The binder, a nanobody, covers a mostly helical surface of the transcriptional activator FeaR from Klebsiella pneumoniae, where aromatic and aliphatic side chains lie among charged and polar ones.

Target sequence: MRPVLHQRDPAPSRREKQFQKIIALIDASIQSEHLRPEWLASETGMSVRSLYRLFADQGLVVAQYIKNRRLDLCAQALQNVHDDEKLAGIGYRWGFSDHSHFSTAFKQRFGVTPGEYRKRCR

Starting nanobody: ELQLVESGGGLVQAGGSLTVSCAASGFRLVTVLTGWSRQAPGKERELVAYIEIARVTIYEDTVKGRFTISRDNAKNTLYLQMNSLKPEDTAMYYCARSTGGVHSPDYWGQGTQVTVSG

A model of the two together, with the target as the first chain:
């Protein structure tokens, strides 16, 4: 009996392939000031509503996903930063307009402030 | 359907090692924060280790240096390698995911029991 006949062994669905393409585009564009849901929808040939639904099927909110991705890149940068680089510069590089907002969002995601995180990596 | 299924728990002597794993289905681990929490009898569930999209890791202080979290993206599976185990590590170990922060998981597995004797 061929394996394809027993249980589901599916190739990625059209929707899964779309989702993976959008994730890749987000990663490629993560530092762009134009990275917004509307721009993503336009670049991938779908409506904004379809984009939101695609993320909701994964239990995700697209704007929150982008913010989280940027916070994760900030954390990665903190692992490789010398003691004299300012925390505000890292937040600004990844799209945070002030240090207080960056610190709060970072702590909400990682459970510690950026400064505490950097200490623990040393 | 989103699912997290833990396995690999068991009985181990103090000083020993054990690896637990968590198979995810219905979503990709690479898109969210995932990790392990544990609950000892009579205690509150506590964060153990989390790993995010770019593989940045977060460890609870008492396990840092002894435990290692890792993710196999091809198998969509999360691991926790536990070394130098102590009786205080005895707990039910839960796999979790979060679309927000480490303290706000939105999905949990059923757990796998780890018991450290001696």

All structures and binding effects described here, however plausible, are computed and not measured. Residues are numbered sequentially along each chain, not by an antibody scheme. Each variant edits the template, meaning the best nanobody so far, and is compared with it. Edited residues belong to the binder, and their contact partners to the target.

## Variant 1

In p.Ile53Leu + p.His103Lys, the original CDR2 isoleucine rests against target Tyr65 and Arg69, while the CDR3 histidine grazes Gly111. Engineered into the template, the pair is predicted to preserve binding and is not kept. Leu53 retains only Arg69, and Lys103 finds no steady partner.

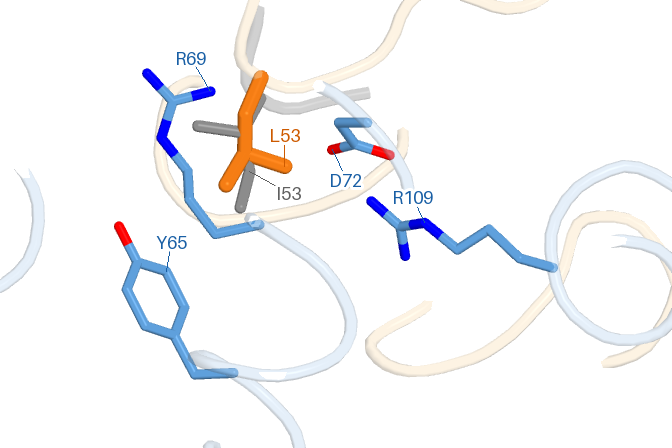
The p.Ile53Leu site, with the old side chain gray, the new one orange, and target Tyr65, Arg69, Asp72 and Arg109 blue. These views use one predicted model apiece and draw its polar contacts as dashes; some don't hold up in repeat predictions, and the text doesn't count them.

## Variant 2

The edits p.Leu33Gln + p.Val56Ile alter a CDR1 contact with target Arg109 and a CDR2 contact with Ala75, Gln76, Gln79 and Tyr117. Given both, the model expects greatly diminished binding. No reliable pose emerges, and the two effects cannot be separated.

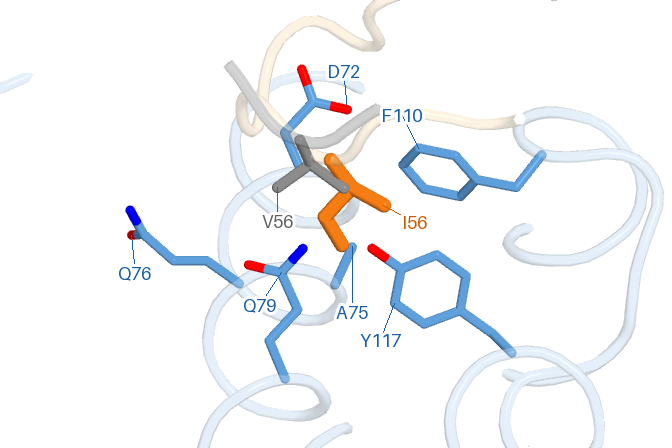
The p.Val56Ile edit overlaid on the template pose, with target Asp72, Ala75, Gln76, Gln79, Phe110 and Tyr117.

## Variant 3

In CDR3, p.Gly100Phe replaces a glycine whose backbone hydrogen-bonds to target Arg109. The predicted result is that binding deteriorates. The binder's placement becomes uncertain, perhaps because a rigid ring is hard to accommodate here.

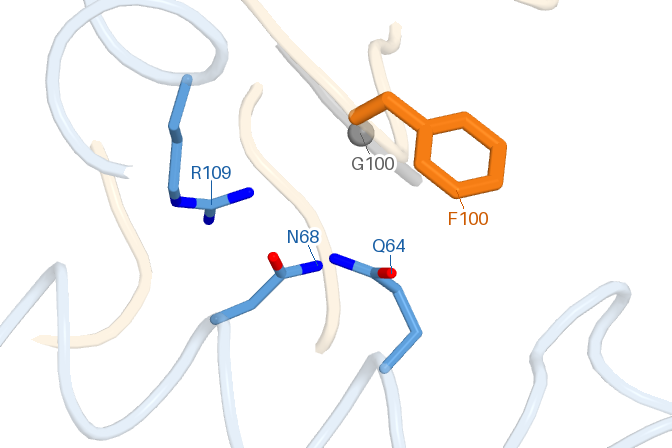
The p.Gly100Phe site with target Gln64, Asn68 and Arg109.

## Variant 4

The edit p.Glu52Phe replaces a CDR2 glutamate lying against target Phe110 and the likewise negative Asp72. In the template, it tightens predicted binding greatly and is carried forward. Phe52 contacts Asp72, Arg109 and Phe110, and the backbone of binder Ile53 gains a hydrogen bond to Asp72. Relief of charge repulsion and added aromatic packing probably both contribute.

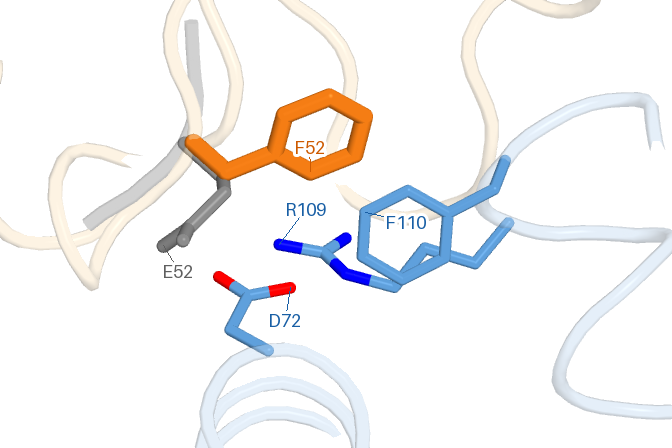
The p.Glu52Phe site with target Asp72, Arg109 and Phe110.

## Variant 5

In CDR1, p.Val32Asn changes a valine that only brushes target Leu60. With this edit, binding is expected to diminish. Asn32 makes equally marginal contact, so the contacts do not explain the loss.

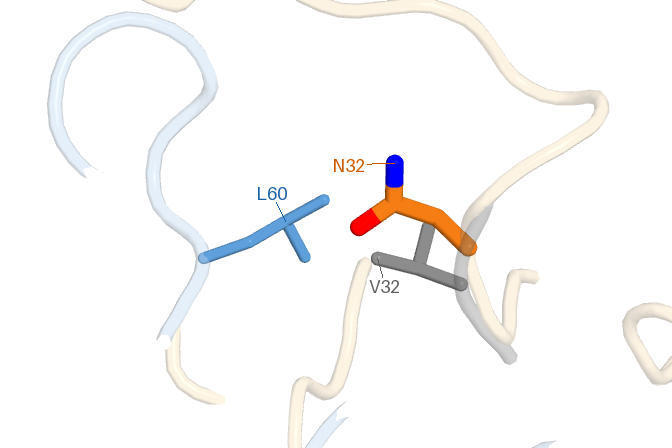
The p.Val32Asn site beside target Leu60.

## Variant 6

The edit p.Leu33Asp puts an acid in place of a CDR1 leucine now in faint contact with target Arg109. The upshot is that modelled binding deteriorates sharply. No dependable pose results, suggesting that a nearby arginine is not enough to make this position suit a negative charge.

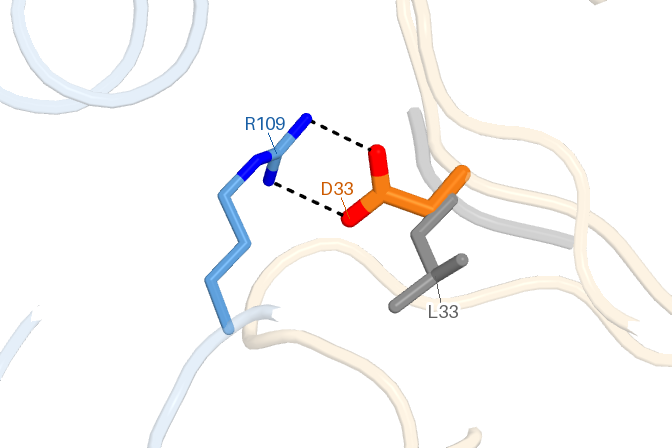
The p.Leu33Asp site beside target Arg109.

## Variant 7

With p.Phe52Asn, a small amide replaces the CDR2 ring that meets target Asp72, Arg109 and Phe110. Built into the template, it loosens predicted binding greatly. The complex cannot be placed with confidence. Since asparagine is neutral, avoiding negative charge here appears insufficient.

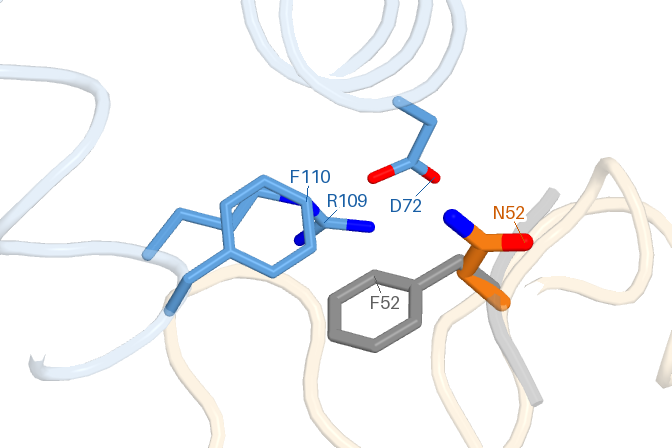
The p.Phe52Asn site with target Asp72, Arg109 and Phe110.

## Variant 8

In CDR3, p.Arg97Trp removes an arginine that hydrogen-bonds to the backbone of target Gly59. Given this edit, the model expects much weaker binding. Trp97 merely skims Gly59, and binder Val102 loses contact with target Phe110. The ring probably cannot reproduce the bond and may disturb the loop.

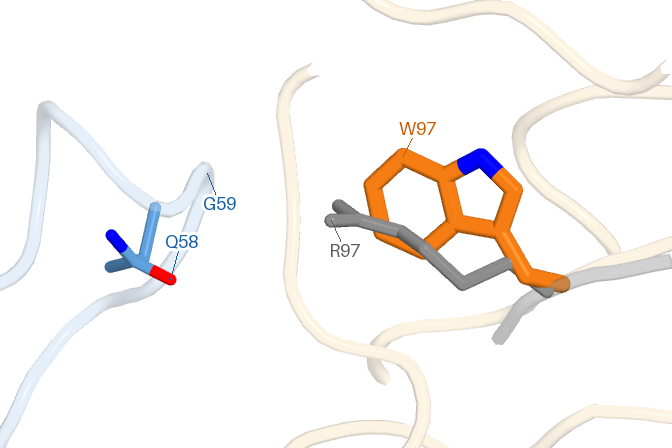
The p.Arg97Trp site with target Gln58 and Gly59.

## Variant 9

The pair p.Phe27Tyr + p.Arg97Gly changes a CDR1 ring that grazes target Gln58 and the arginine bonded to Gly59. The computed outcome is a steep decline in binding. Tyr27 settles against Asp57, Gln58 and Gly59, but Gly97 has no stable contact. Losing the arginine is the likelier cause, in light of the preceding variant.

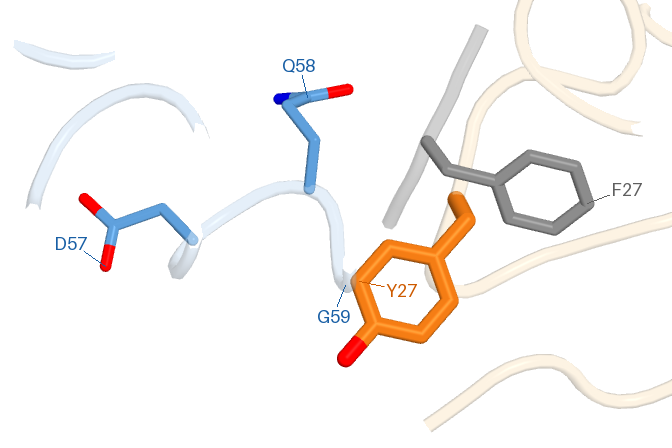
The p.Phe27Tyr site with target Asp57, Gln58 and Gly59.

## Variant 10

The edit p.Phe52Leu substitutes an aliphatic side chain for the ring against target Asp72, Arg109 and Phe110. Introduced into the template, it is predicted to loosen binding greatly. Leu52 keeps Asp72 and Phe110 but misses Arg109. Hydrophobicity alone seems inadequate, perhaps because a flat aromatic face pairs better with arginine.

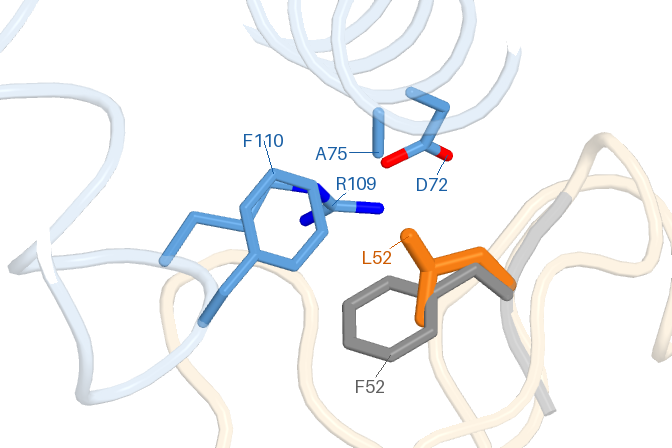
The p.Phe52Leu site with target Asp72, Ala75, Arg109 and Phe110.

## Variant 11

In CDR1, p.Val32Tyr enlarges the residue that lightly touches target Leu60. Here the model expects improved binding, and the edit joins the template. Tyr32 lies against Leu60 and hydrogen-bonds to the Gln58 backbone, while binder Leu33 and Thr99 regain packing with target Arg109 and Leu60, respectively. Tyrosine plausibly spans a gap that valine and asparagine cannot.

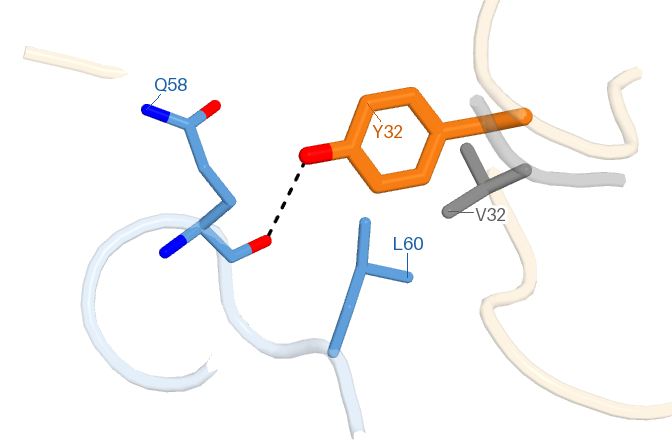
The p.Val32Tyr site with target Gln58 and Leu60.

## Variant 12

The edits p.Leu33Gln + p.Tyr59Asp replace the leucine against target Arg109 and a CDR2 tyrosine that brushes Arg120. The prediction is that binding deteriorates severely. Gln33 adds a hydrogen bond to Arg109, and Asp59 stays peripheral. However, binder Phe52, Thr99 and Val102 lose interactions with target Asp72, Asn68 and Phe110, respectively, which may outweigh the new bond.

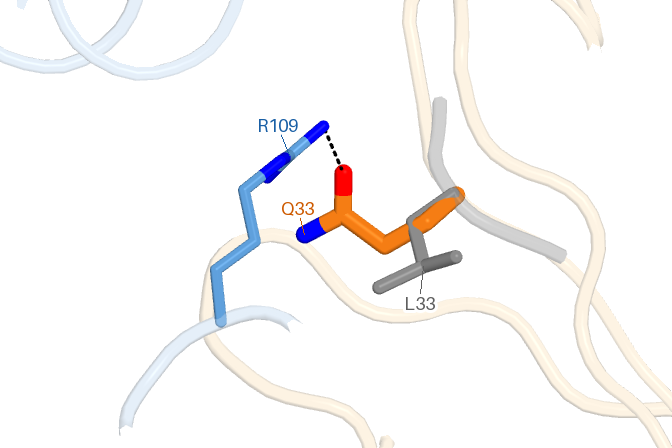
The p.Leu33Gln site beside target Arg109.

## Variant 13

With p.Leu33Trp, the CDR1 residue against target Arg109 becomes a large aromatic. Placed in the template, it greatly loosens modelled binding. No convincing pose is found, possibly because the indole crowds the interface.

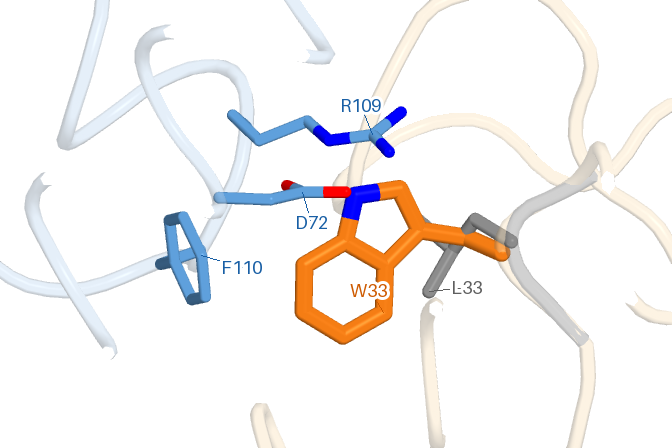
The p.Leu33Trp edit overlaid on the template pose, with target Asp72, Arg109 and Phe110.

## Variant 14

In p.Val56His + p.Val102Ile, the original CDR2 valine contacts target Ala75, Gln76 and Phe110, while the CDR3 valine touches Phe110 and bonds backbone to backbone with Arg109. Given both edits, much weaker binding is expected. Ile102 keeps those contacts, but His56 now meets Asp72 and Ala75, and binder Lys64 loses its bond to target Arg120. This hints at the histidine, though neither edit is isolated.

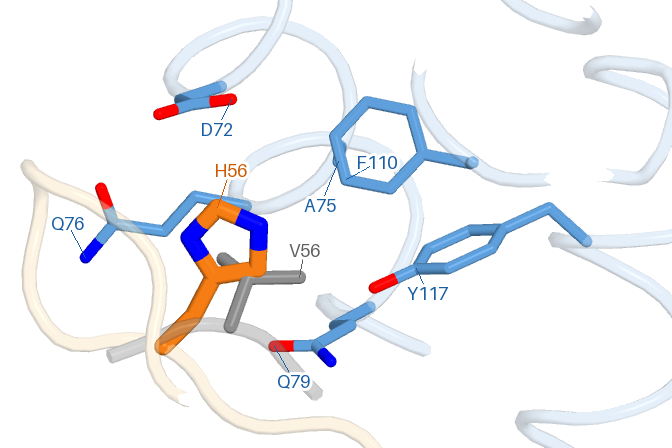
The p.Val56His site with target Asp72, Ala75, Gln76, Gln79, Phe110 and Tyr117.

## Variant 15

In CDR2, p.Ala54Arg + p.Ile58Phe changes an alanine whose backbone bonds to target Gln76 and an isoleucine skimming Phe110, Val112 and Arg120. The net result is poorer predicted binding. Phe58 rests on Val112 and Arg120, but Arg54 loses the backbone bond, apparently an unfavorable trade.

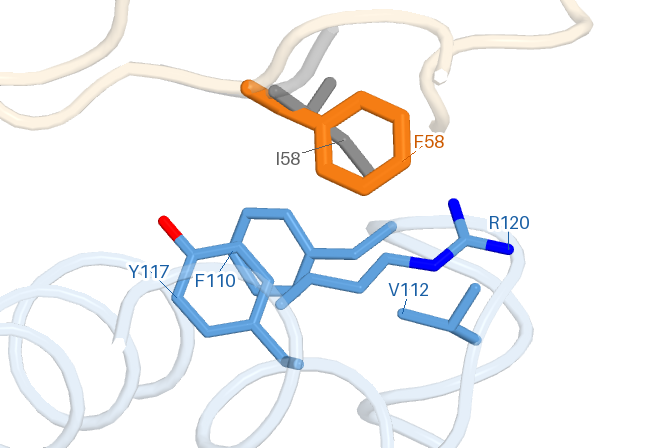
The p.Ile58Phe site with target Phe110, Val112, Tyr117 and Arg120.

## Variant 16

The edit p.Gly100Gln adds a side chain where the CDR3 backbone bonds to target Arg109. Engineered into the template, it roughly preserves predicted binding and is not retained. Gln100 keeps that bond and both touches and hydrogen-bonds to Gln64. The new bond may only repay the cost of displacing water.

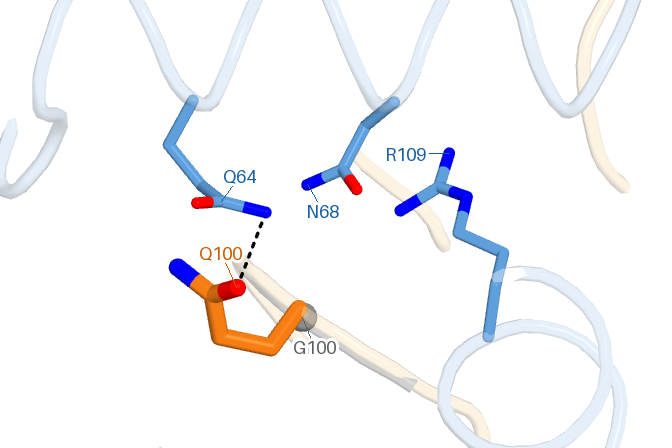
The p.Gly100Gln site with target Gln64, Asn68 and Arg109.

## Variant 17

In CDR3, p.Val102His replaces the valine that contacts target Phe110 and pairs with the Arg109 backbone. With this edit, the model expects greatly diminished binding. The pose is unresolved, and a polar ring may fit poorly where a branched aliphatic group sat.

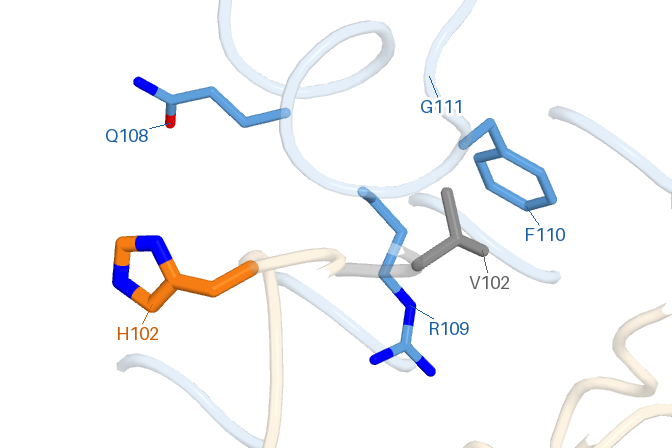
The p.Val102His edit overlaid on the template pose, with target Gln108, Arg109, Phe110 and Gly111.

## Variant 18

The pair p.Thr31Ile + p.Ala54Glu changes a CDR1 threonine against target Phe19 and Tyr65 and the CDR2 alanine bonded to Gln76. The computed result is that binding improves, and both edits enter the template. Ile31 keeps Phe19, while Glu54 has no persistent partner. The backbones of binder Val30 and Arg55 gain bonds to target Arg69 and Gln79, respectively, and binder Ile53 reaches target Leu73. The loops may be better seated, but neither edit can be credited alone.

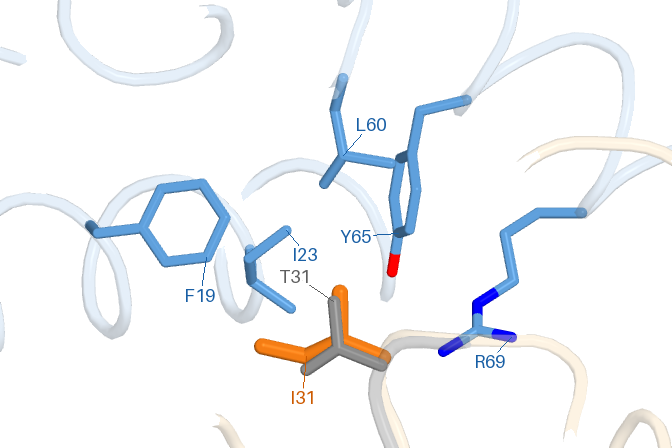
The p.Thr31Ile site with target Phe19, Ile23, Leu60, Tyr65 and Arg69.

## Variant 19

The edits p.Tyr32Leu + p.Ile53Asn replace the CDR1 tyrosine that bonds to target Gln58 and touches Leu60, and the CDR2 isoleucine against Arg69, Asp72 and Leu73. In the template, they loosen predicted binding. Leu32 retains Leu60 without the hydrogen bonds, and Asn53 only grazes Asp72 and Gln76. Either loss could be responsible.

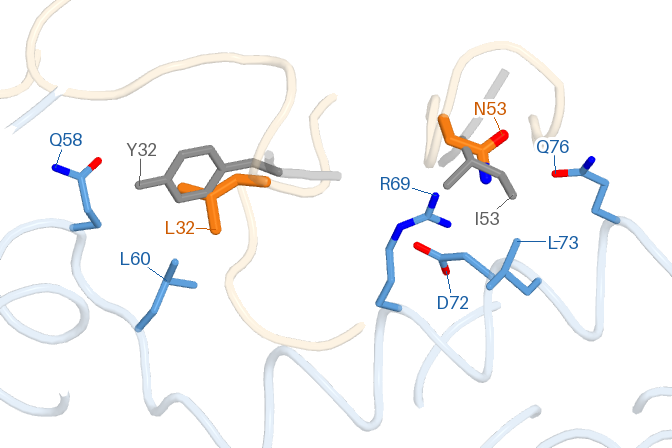
The p.Tyr32Leu + p.Ile53Asn sites with target Gln58, Leu60, Arg69, Asp72, Leu73 and Gln76.

## The design and its interface

The best design overall is variant 18, which carries p.Thr31Ile + p.Val32Tyr + p.Glu52Phe + p.Ala54Glu and is predicted to bind far better than the start.

Final nanobody: ELQLVESGGGLVQAGGSLTVSCAASGFRLVIYLTGWSRQAPGKERELVAYIFIERVTIYEDTVKGRFTISRDNAKNTLYLQMNSLKPEDTAMYYCARSTGGVHSPDYWGQGTQVTVSG

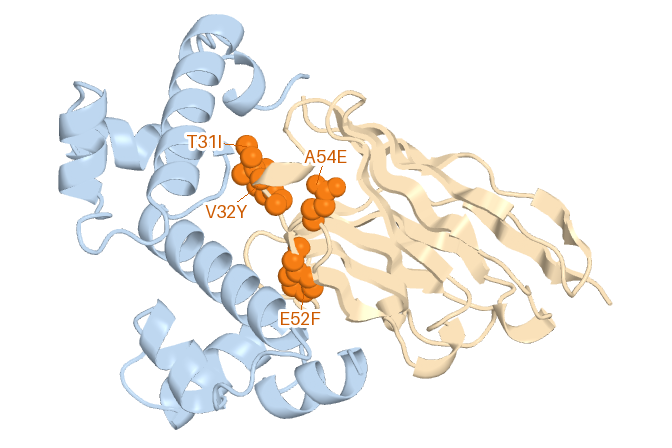
The whole final complex, with the target pale blue, the binder pale orange and side chains that differ from the start as orange spheres.

Above all, the predictions favor phenylalanine at binder position 52, against target Asp72, Arg109 and Phe110, where glutamate, asparagine and leucine do much worse. They also favor tyrosine at binder position 32, long enough to combine packing against target Leu60 with hydrogen bonds to Gln58. Binder Ile31 and Glu54 are supported only as a pair.

Around these, the predictions favor keeping the binder's Arg97 and its modest aliphatic side chains: Leu33, Val102 and, less certainly, Val56 and isoleucine or leucine at position 53. Backbone hydrogen bonds from CDR3 to target Asn68 and Arg109 add to the modelled interface, as does a salt bridge from framework Asp61 to target Arg120. The binder changes to avoid are an acid or bulky ring at 33, asparagine at 32, histidine at 102 and phenylalanine at 100, where glutamine is tolerated. An added contact does not by itself improve predicted binding, particularly when existing ones are lost.